# Antibody Fv mutants against a putative Se/S carrier protein-like domain

The target was a putative Se/S carrier protein-like domain-containing protein from Proteinivoraceae.

Target sequence: MKYKLLAFESNHDSLMAEDLLLSNGITIDPIPVPRHLRKDCNLGLKIKEEDITTVESILTGKIQYHIYDYQM

Starting Fv, numbered sequentially along each chain: VH: EVQLQQSGAELVKPGASVKLSCTASGFDYQFTYIHWVKQRPEQGLEWIGRILIFFGYTKYDPKFQGKATITADTSSNSAYLQLSSLTSEDTAVYYCSRRDSMSERDYWGQGTLVTVSA VL: DIQMTQSPSSLSASLGGKVTITCKASQDKPVPLAWYQHKPGKGPRLLIHYNKDLQPGIPSRFSGSGSGRDYSFSISNLEPEDIATYYCLQLGGYSTFGGGTKLEIK

The predicted pose of the binder on its target:
């Protein structure tokens, strides 16, 4: 199973995105954002790679996000 | 090894409050939810709410708003469930649970029986 | 509020047989769903996560499927250890359990 990391502009945005994704049927897990990626936000979301297109359709225009590879 | 250890059984009077604890061991990061679940005798399971331990962010099922308060102590890796204004409807076993994102496994405490009796 | 209507509330089936349990969400949007086994005196046991993803160590005779608001869970080749109550759990917004299905094996 391959995953992606979603990172946001703030921890508040991370929580808003979590609520929005869950309410649209996307399973997520909270994970720490690696320090080198975001220094102002340390709460990220682990998302299945297969869900990324759907996640983009839900979040674009509502919450600014960044997508990175998730390394185990 | 991963464990969730819950506090012991409670016998309490109507109108009182009780605070149950759930302590996690064997986890190495704090960005996870602890969930609380109620199981009444001969009843199904009911989700009460959750807390993201490190941040203290909570969410509740609306029917437990005002009844349940979920808190956490990150230094002890513990979550707490406080139940207020107890009635006989609150007599139940209360479970805490956590998902480990890496192993994708589910962990449950042993349950805490709360008995509300005059 | 998201409600999960689980049916049937009880089942009786023969060893080696197959049973199917359903959950229906009250909202029109897809929900992420899990399936749990619960035996007296023990905490619930996660069988299926993400609607169809079998948990590590769970036999392949357990399966889940579904789309939209309609979800199903099946057990084939029933064994005596399968006597339990089974629950769906929706993971959207709030988490909500279905009413449960008590499985008896005759």
């Amino acid at each position: 199973m391959k995953y992606k990391l979603l990172a946001f502009e703030s921890n508040h945005d991370s929580l808003m995105a979590e609520d929005l994704l869950l309410s649209n049927g996307i399973t997520i897990d909270p994970i720490p954002v690696p320090r080198h990626l975001r220094k102002d936000c340390n709460l990220g979301l682990k998302i299945k790679e297969e869900d990324i297109t759907t996640v983009e359709s839900i979040l674009t225009g509502k919450i600014q996000y960044h997508i990175y590879d998730y390394q185990m | 090894e991963v464990q969730l250890q819950q506090s012991g059984a409670e016998l309490v009077k109507p109108g009182a409050s009780v605070k149950l604890s759930c302590t996690a061991s064997g986890f190495d990061y704090q960005f996870t939810y602890i969930h609380w679940v109620k199981q009444r005798p001969e009843q199904g399971l009911e989700w009460i709410g959750r807390i993201l331990i490190f941040f203290g962010y909570t969410k509740y099922d609306p029917k437990f708003q005002g009844k349940a308060t979920i808190t956490a102590d990150t230094s002890s890796n513990s979550a707490y469930l406080q139940l207020s204004s107890l009635t006989s409807e609150d007599t139940a076993v209360y479970y805490c649970s956590r998902r480990d994102s890496m192993s994708e496994r589910d962990y449950w405490g042993q349950g805490t029986l709360v008995t509300v009796s005059a | 509020d998201i409600q999960m209507t689980q049916s049937p509330s009880s089942l009786s089936a023969s060893l080696g047989g197959k049973v199917t349990i359903t959950c229906k969400a009250s909202q029109d949007k897809p929900v992420p769903l899990a399936w749990y086994q619960h035996k007296p005196g023990k905490g619930p046991r996660l069988l299926i996560h993400y609607n169809k993803d079998l948990q590590p160590g769970i036999p392949s005779r357990f399966s889940g499927s579904g789309s939209g608001r309609d979800y199903s869970f099946s057990i084939s080749n029933l064994e005596p250890e399968d006597i339990a109550t089974y629950y769906c759990l929706q993971l959207g917004g709030y988490s909500t359990f279905g009413g449960g299905t008590k499985l008896e094996i005759k």

All structures and binding effects described here were predicted from computer models of the interface, and none was measured.

## Light-chain Gly93Pro

The predicted change in binding for light-chain Gly93Pro was an increase. In CDR-L3, Gly93 had only grazed Leu22 and Ser23 on a target helix, whereas proline packed against both and reached Asp19. Its ring probably filled space that glycine left empty, and may have stiffened the loop.

Elsewhere, heavy-chain Met102 gained packing on the target's Tyr3 and Thr27, while heavy-chain Arg99 lost its salt bridge to the target's Asp29. This mutant became the parent sequence, the design on which further mutations were made.

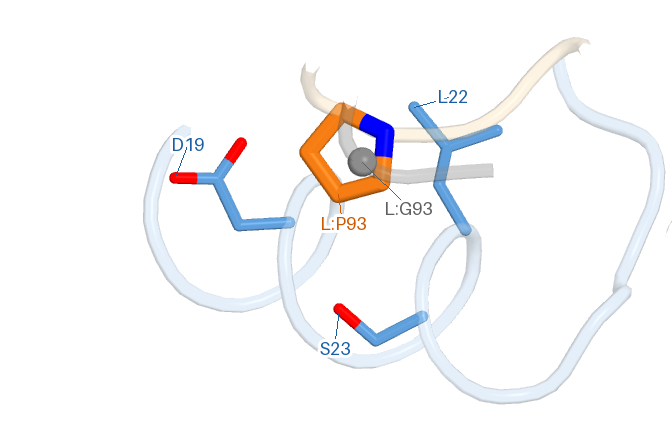
Light-chain Gly93Pro beside target Asp19, Leu22 and Ser23, with the old side chain in gray, the new one in orange and target residues in blue. Throughout, dashed lines are the polar contacts of just the one model drawn; the description keeps to bonds found in a majority of the models.

## Heavy-chain Phe31Leu and light-chain Gly92Ser

Heavy-chain Phe31Leu with light-chain Gly92Ser was flagged in the predictions as probably far looser than the parent sequence. Phe31, in CDR-H1, had packed on the target's Ile31, Pro32 and Leu43, and the smaller leucine no longer reached Leu43. Ser92, in CDR-L3, packed on the target's Leu22, which glycine had scarcely met.

The pose also shifted. Heavy-chain Leu52 left the target's Leu43, and heavy-chain Ser101 and Met102 lost backbone hydrogen bonds to its Asp29. Either the missing aromatic ring or the loss of glycine's flexibility could have been responsible. Neither mutation was kept.

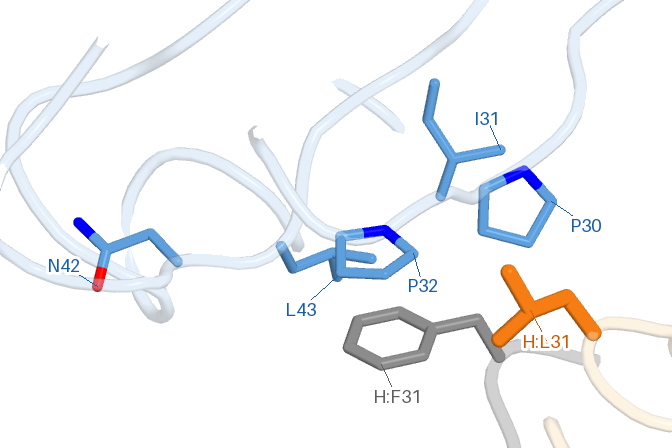
Heavy-chain Phe31Leu with target Pro30, Ile31, Pro32, Asn42 and Leu43.

## Heavy-chain Phe31Tyr and Tyr33Lys

Heavy-chain Phe31Tyr with Tyr33Lys gave a better binder, as modelled. Tyr31 kept an aromatic ring against the target's Ile31 and Pro32, though it gave up Leu43. Nearby in CDR-H1, Tyr33 had hydrogen-bonded to the target's Glu18 and packed on Glu18 and Pro30. Lysine still packed on Pro30, but now hydrogen-bonded to its backbone and formed a salt bridge with Asp29.

A long, positively charged side chain plausibly suited this acidic strand position. Heavy-chain Tyr57 also gained a hydrogen bond to the target's Asn11. The credit could not be divided between the mutations from this mutant, and both entered the parent sequence.

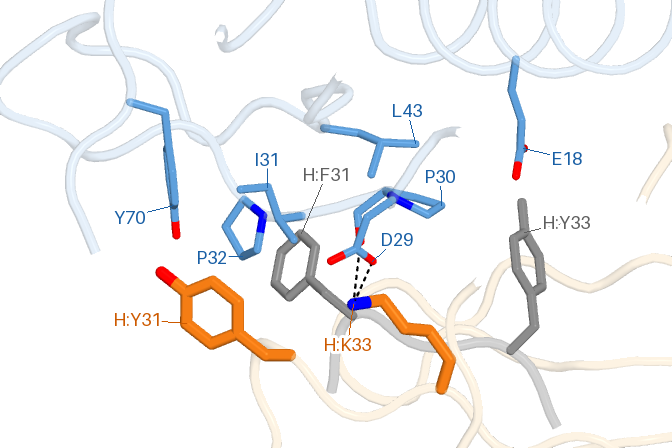
Heavy-chain Phe31Tyr and Tyr33Lys with target Glu18, Asp29, Pro30, Ile31, Pro32, Leu43 and Tyr70.

## Light-chain Pro32Asn

Light-chain Pro32Asn seemed to enhance predicted affinity. Pro32, in CDR-L1, had rested on Gly25 in a target loop. Asparagine preserved that packing and added a hydrogen bond to the target's Thr27, which proline's nonpolar side chain could not offer. Light-chain Pro93 also recovered a contact with the target's Asp19 that had lapsed in the previous mutant. The new hydrogen bond was the likeliest source of the gain, and Asn32 was carried forward.

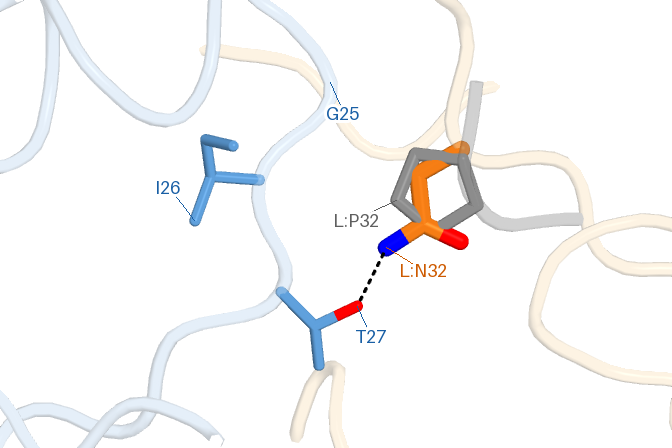
Light-chain Pro32Asn with target Gly25, Ile26 and Thr27.

## Heavy-chain Phe55Val and light-chain Gly92Ser

For heavy-chain Phe55Val with light-chain Gly92Ser, the computed change in binding was a large decrease. Phe55, in CDR-H2, had covered a mostly nonpolar target patch made of Ile31, Pro32, Asn42 and Leu43. Valine merely brushed Asn42. Ser92, like the glycine before it, hardly met the target's Leu22.

Heavy-chain Lys33 also lost its hold on the target's Asp29 and Pro30. Uncovering the patch probably hurt, but Gly92Ser had now appeared in both sharply poorer mutants and may have contributed. The parent sequence was retained.

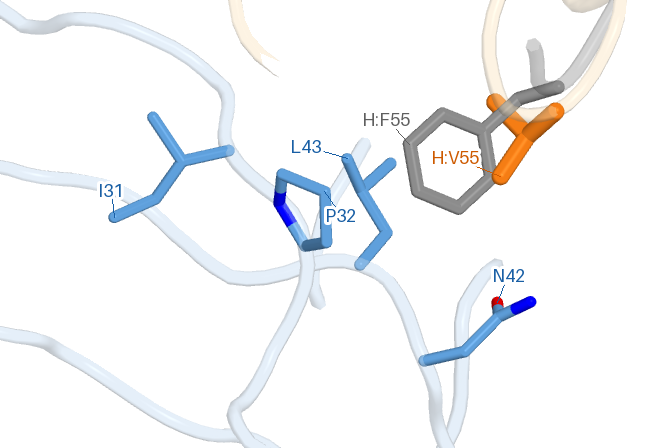
Heavy-chain Phe55Val with target Ile31, Pro32, Asn42 and Leu43.

## Heavy-chain Phe55Tyr

The modelling flagged heavy-chain Phe55Tyr as probably looser than the parent sequence. Tyrosine hydrogen-bonded to the backbone of the target's Asn42 and still packed on Asn42 and Leu43, but it left Ile31 and Pro32. The salt bridge from heavy-chain Lys33 to the target's Asp29 disappeared too. Satisfying the hydroxyl may have drawn the ring off part of the patch, at a cost the hydrogen bond did not repay. Phe55 stayed.

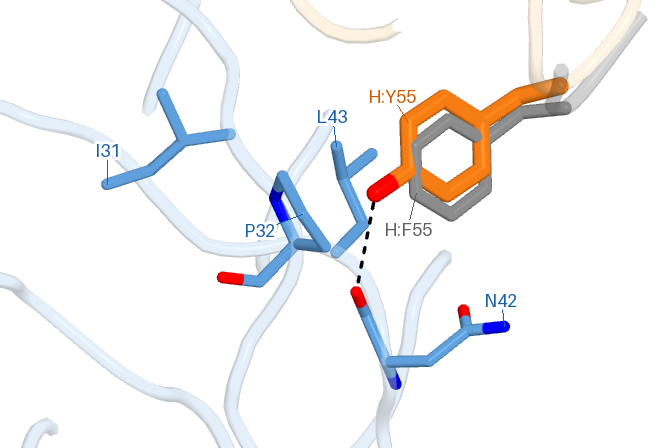
Heavy-chain Phe55Tyr with target Ile31, Pro32, Asn42 and Leu43.

## Light-chain Tyr50Phe

Light-chain Tyr50Phe brought essentially no change in predicted binding. Both rings at this CDR-L2 position packed on the target's Thr27, which suggested that the hydroxyl contributed little. The parent sequence kept Tyr50.

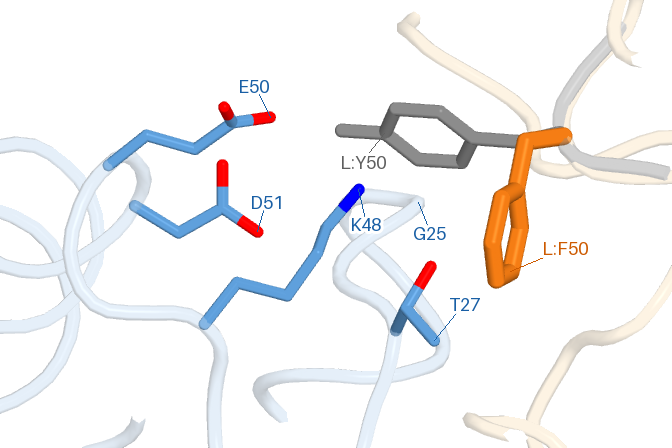
Light-chain Tyr50Phe with target Gly25, Thr27, Lys48, Glu50 and Asp51.

## Heavy-chain Phe55Gly

Heavy-chain Phe55Gly appeared to diminish modelled affinity. Glycine made no lasting contact with the patch that phenylalanine had covered. Heavy-chain Tyr31 partly filled in, packing on the target's Leu43 and hydrogen-bonding to the Asn42 backbone. However, heavy-chain Tyr57 lost the target's Asn11, and heavy-chain Lys33 switched its salt bridge from Asp29 to Glu18.

Taken with the valine and tyrosine mutants, this suggested that the site preferred a large, wholly nonpolar ring. The mutation was dropped.

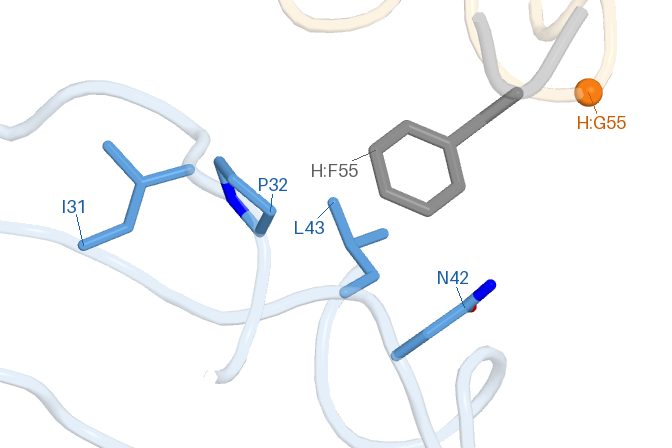
Heavy-chain Phe55Gly with target Ile31, Pro32, Asn42 and Leu43.

## Heavy-chain Phe54Tyr

The predicted change in binding for heavy-chain Phe54Tyr was negligible. Either ring at this CDR-H2 position packed on the target's Pro32. Unlike at neighboring position 55, the hydroxyl apparently fitted without disturbing the packing, though it found no partner on the target. Phe54 was retained.

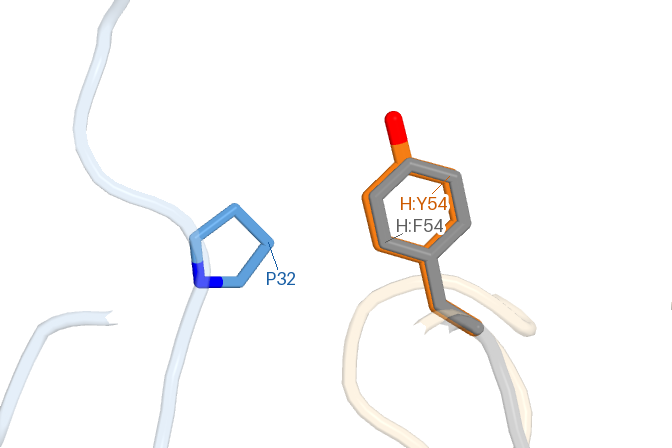
Heavy-chain Phe54Tyr with target Pro32.

## Heavy-chain Ser101Glu and light-chain Val31Ile

Heavy-chain Ser101Glu with light-chain Val31Ile was flagged as probably indistinguishable from the parent sequence in predicted binding. Ser101, in CDR-H3, had packed on the target's Thr27 and hydrogen-bonded to the Ile28 backbone, while glutamate only skimmed those residues. In CDR-L1, isoleucine was as marginal against the target's Gly25 as valine had been.

Heavy-chain Lys59 gained a salt bridge to the target's Glu18, which may have offset the lost hydrogen bond. Neither mutation was adopted.

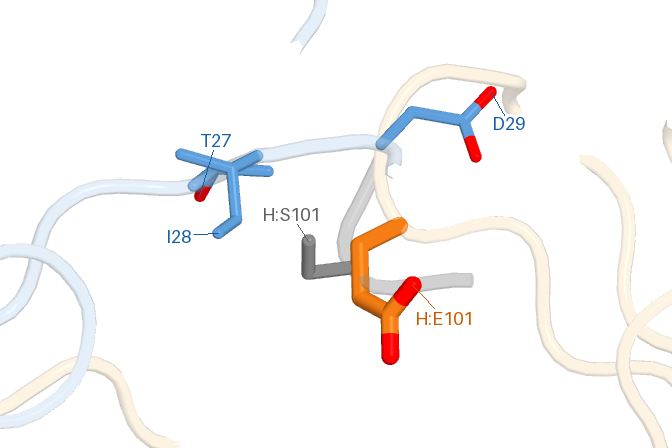
Heavy-chain Ser101Glu with target Thr27, Ile28 and Asp29.

## Heavy-chain Ser101Glu and Met102Glu

Heavy-chain Ser101Glu with Met102Glu made no appreciable difference to computed binding. Glu101 traded serine's contacts for packing on the target's Asp29. Met102, also in CDR-H3, had lain across the target's Tyr3, Thr27, Ile28, Asp29, Lys46 and Ile47. Glu102 instead formed a salt bridge with Lys46 and packed on Met72, but sat close to the like charge of Asp29.

Further salt bridges joined heavy-chain Lys59 to the target's Glu18 and heavy-chain Glu104 to its Lys48. The new charge pairs may have roughly balanced the repulsion and lost packing. The parent sequence was unchanged.

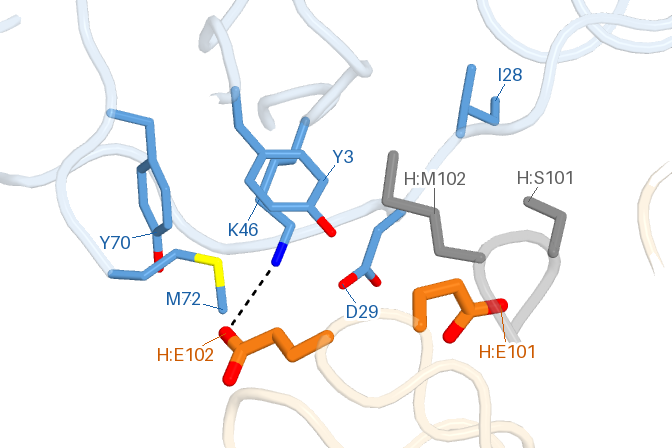
Heavy-chain Ser101Glu and Met102Glu with target Tyr3, Ile28, Asp29, Lys46, Tyr70 and Met72, with the old binder laid onto the new pose.

## Heavy-chain Ser101Thr

Heavy-chain Ser101Thr seemed to leave predicted affinity intact. Threonine lost serine's packing on the target's Thr27 but kept the hydrogen bond to the Ile28 backbone, as might be expected of another small hydroxyl side chain. Together with the glutamate mutants, this pointed to a tolerant position. Ser101 remained.

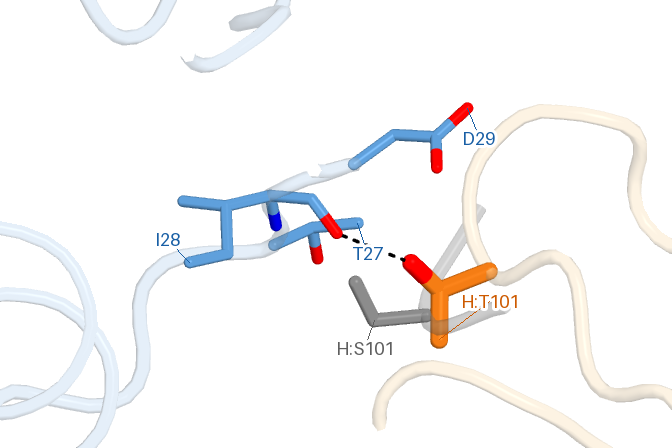
Heavy-chain Ser101Thr with target Thr27, Ile28 and Asp29.

## Heavy-chain Arg99Lys and Met102Glu

For heavy-chain Arg99Lys with Met102Glu, the modelled change in binding was a decrease. Neither arginine nor lysine at CDR-H3 position 99 held a steady contact with the target. Glu102 again exchanged methionine's broad packing for the target's Lys46 and Met72, with a salt bridge to Lys46.

This time heavy-chain Lys33 moved from the target's Asp29 to Glu18, and heavy-chain Tyr31 lost the target's Ile31. Because Met102Glu had been tolerated alongside Ser101Glu, its cost may depend on its neighbors, or Arg99 may support the loop indirectly. Both mutations were discarded.

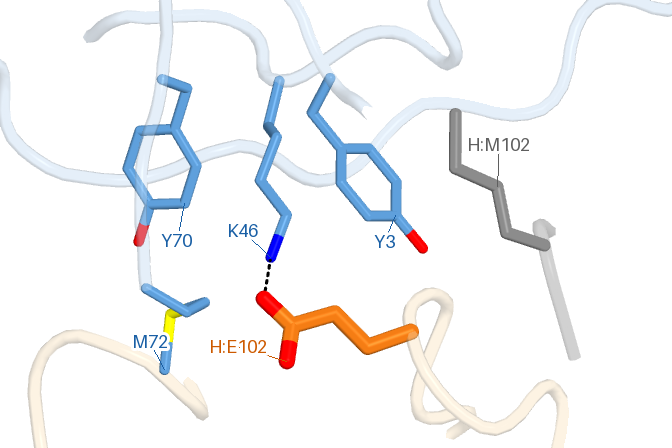
Heavy-chain Met102Glu with target Tyr3, Lys46, Tyr70 and Met72, with the old binder laid onto the new pose.

## Heavy-chain Tyr31Phe

Heavy-chain Tyr31Phe, a return to the starting residue, was flagged by the prediction as probably looser than the parent sequence. Phenylalanine stayed on the target's Pro32 but lost Ile31, and heavy-chain Lys33 lost its salt bridge to the target's Asp29.

This mutant isolated the hydroxyl and indicated that tyrosine mattered when Lys33 was present. Tyr31 had shown no hydrogen bond to the target, so the contacts did not fully explain why. Tyrosine was kept.

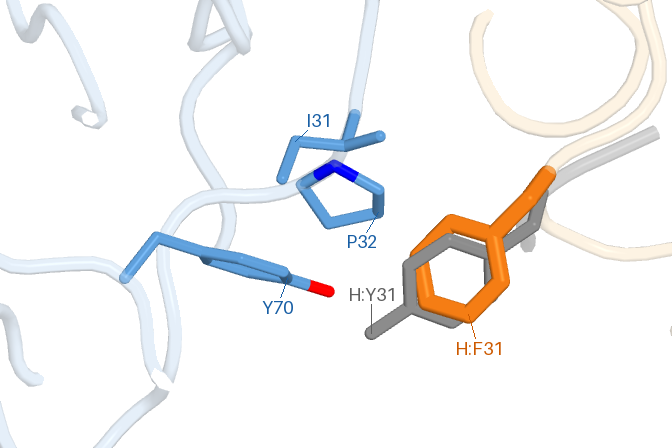
Heavy-chain Tyr31Phe with target Ile31, Pro32 and Tyr70.

## Heavy-chain Leu52Ala

Heavy-chain Leu52Ala produced a much worse binder in the models. Leu52, in CDR-H2, had packed on the target's Pro30 and Leu43, and alanine was too short to stay in touch with either. Heavy-chain Phe55 came off the target's Ile31, and heavy-chain Lys33 left Asp29 and Pro30.

New salt bridges, from Lys33 to the target's Glu18 and from heavy-chain Arg50 to its Asp19, did not make up the loss. Leucine probably both covered nonpolar surface and braced its neighbors. The mutation was not kept.

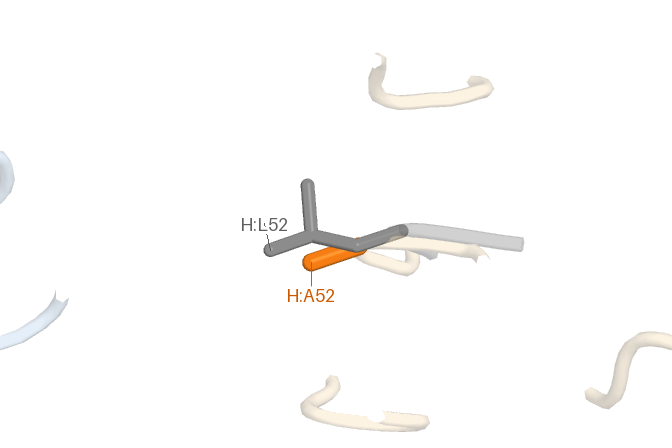
Heavy-chain Leu52Ala, with the old binder laid onto the new pose and no target residue close enough to be drawn.

## Final design

The best design carried heavy-chain Phe31Tyr and Tyr33Lys with light-chain Pro32Asn and Gly93Pro. It was predicted to bind far better than the starting Fv, and its interface was modelled with confidence.

Final sequence: VH: EVQLQQSGAELVKPGASVKLSCTASGFDYQYTKIHWVKQRPEQGLEWIGRILIFFGYTKYDPKFQGKATITADTSSNSAYLQLSSLTSEDTAVYYCSRRDSMSERDYWGQGTLVTVSA VL: DIQMTQSPSSLSASLGGKVTITCKASQDKPVNLAWYQHKPGKGPRLLIHYNKDLQPGIPSRFSGSGSGRDYSFSISNLEPEDIATYYCLQLGPYSTFGGGTKLEIK

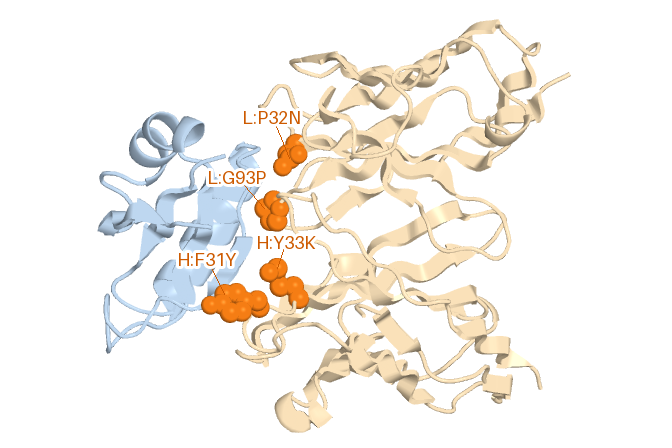
The whole final complex, with the target in pale blue, the binder in pale orange and side chains that differ from the start as orange spheres.

## What the target wants from a binder

The predictions favored bulky side chains over the target's Pro30, Ile31, Pro32 and Leu43, specifically heavy-chain Leu52, Phe55 and Tyr31. Beside this patch they favored a positive charge at heavy-chain position 33, paired with the target's Asp29. That salt bridge was missing from every poorer mutant of a Lys33 parent, and pairing with Glu18 did not rescue them.

On the light chain, the models preferred proline at position 93 against the target's Asp19, Leu22 and Ser23, and a small hydrogen-bonding side chain at position 32 for its Thr27. Heavy-chain Arg50 and Lys59 paired with the target's Glu18 and Asp19, and heavy-chain Tyr57 met Asn11 and Leu15, although these positions were never mutated. Heavy-chain Met102 packed broadly, but could be replaced in one combination. Heavy-chain positions 54 and 101 and light-chain position 50 tolerated the substitutions tried.

The predictions argued against shrinking heavy-chain Leu52 or Phe55, adding a hydroxyl at heavy-chain position 55, or removing the one on heavy-chain Tyr31. Light-chain Gly92Ser also warranted caution, although it was never tested alone.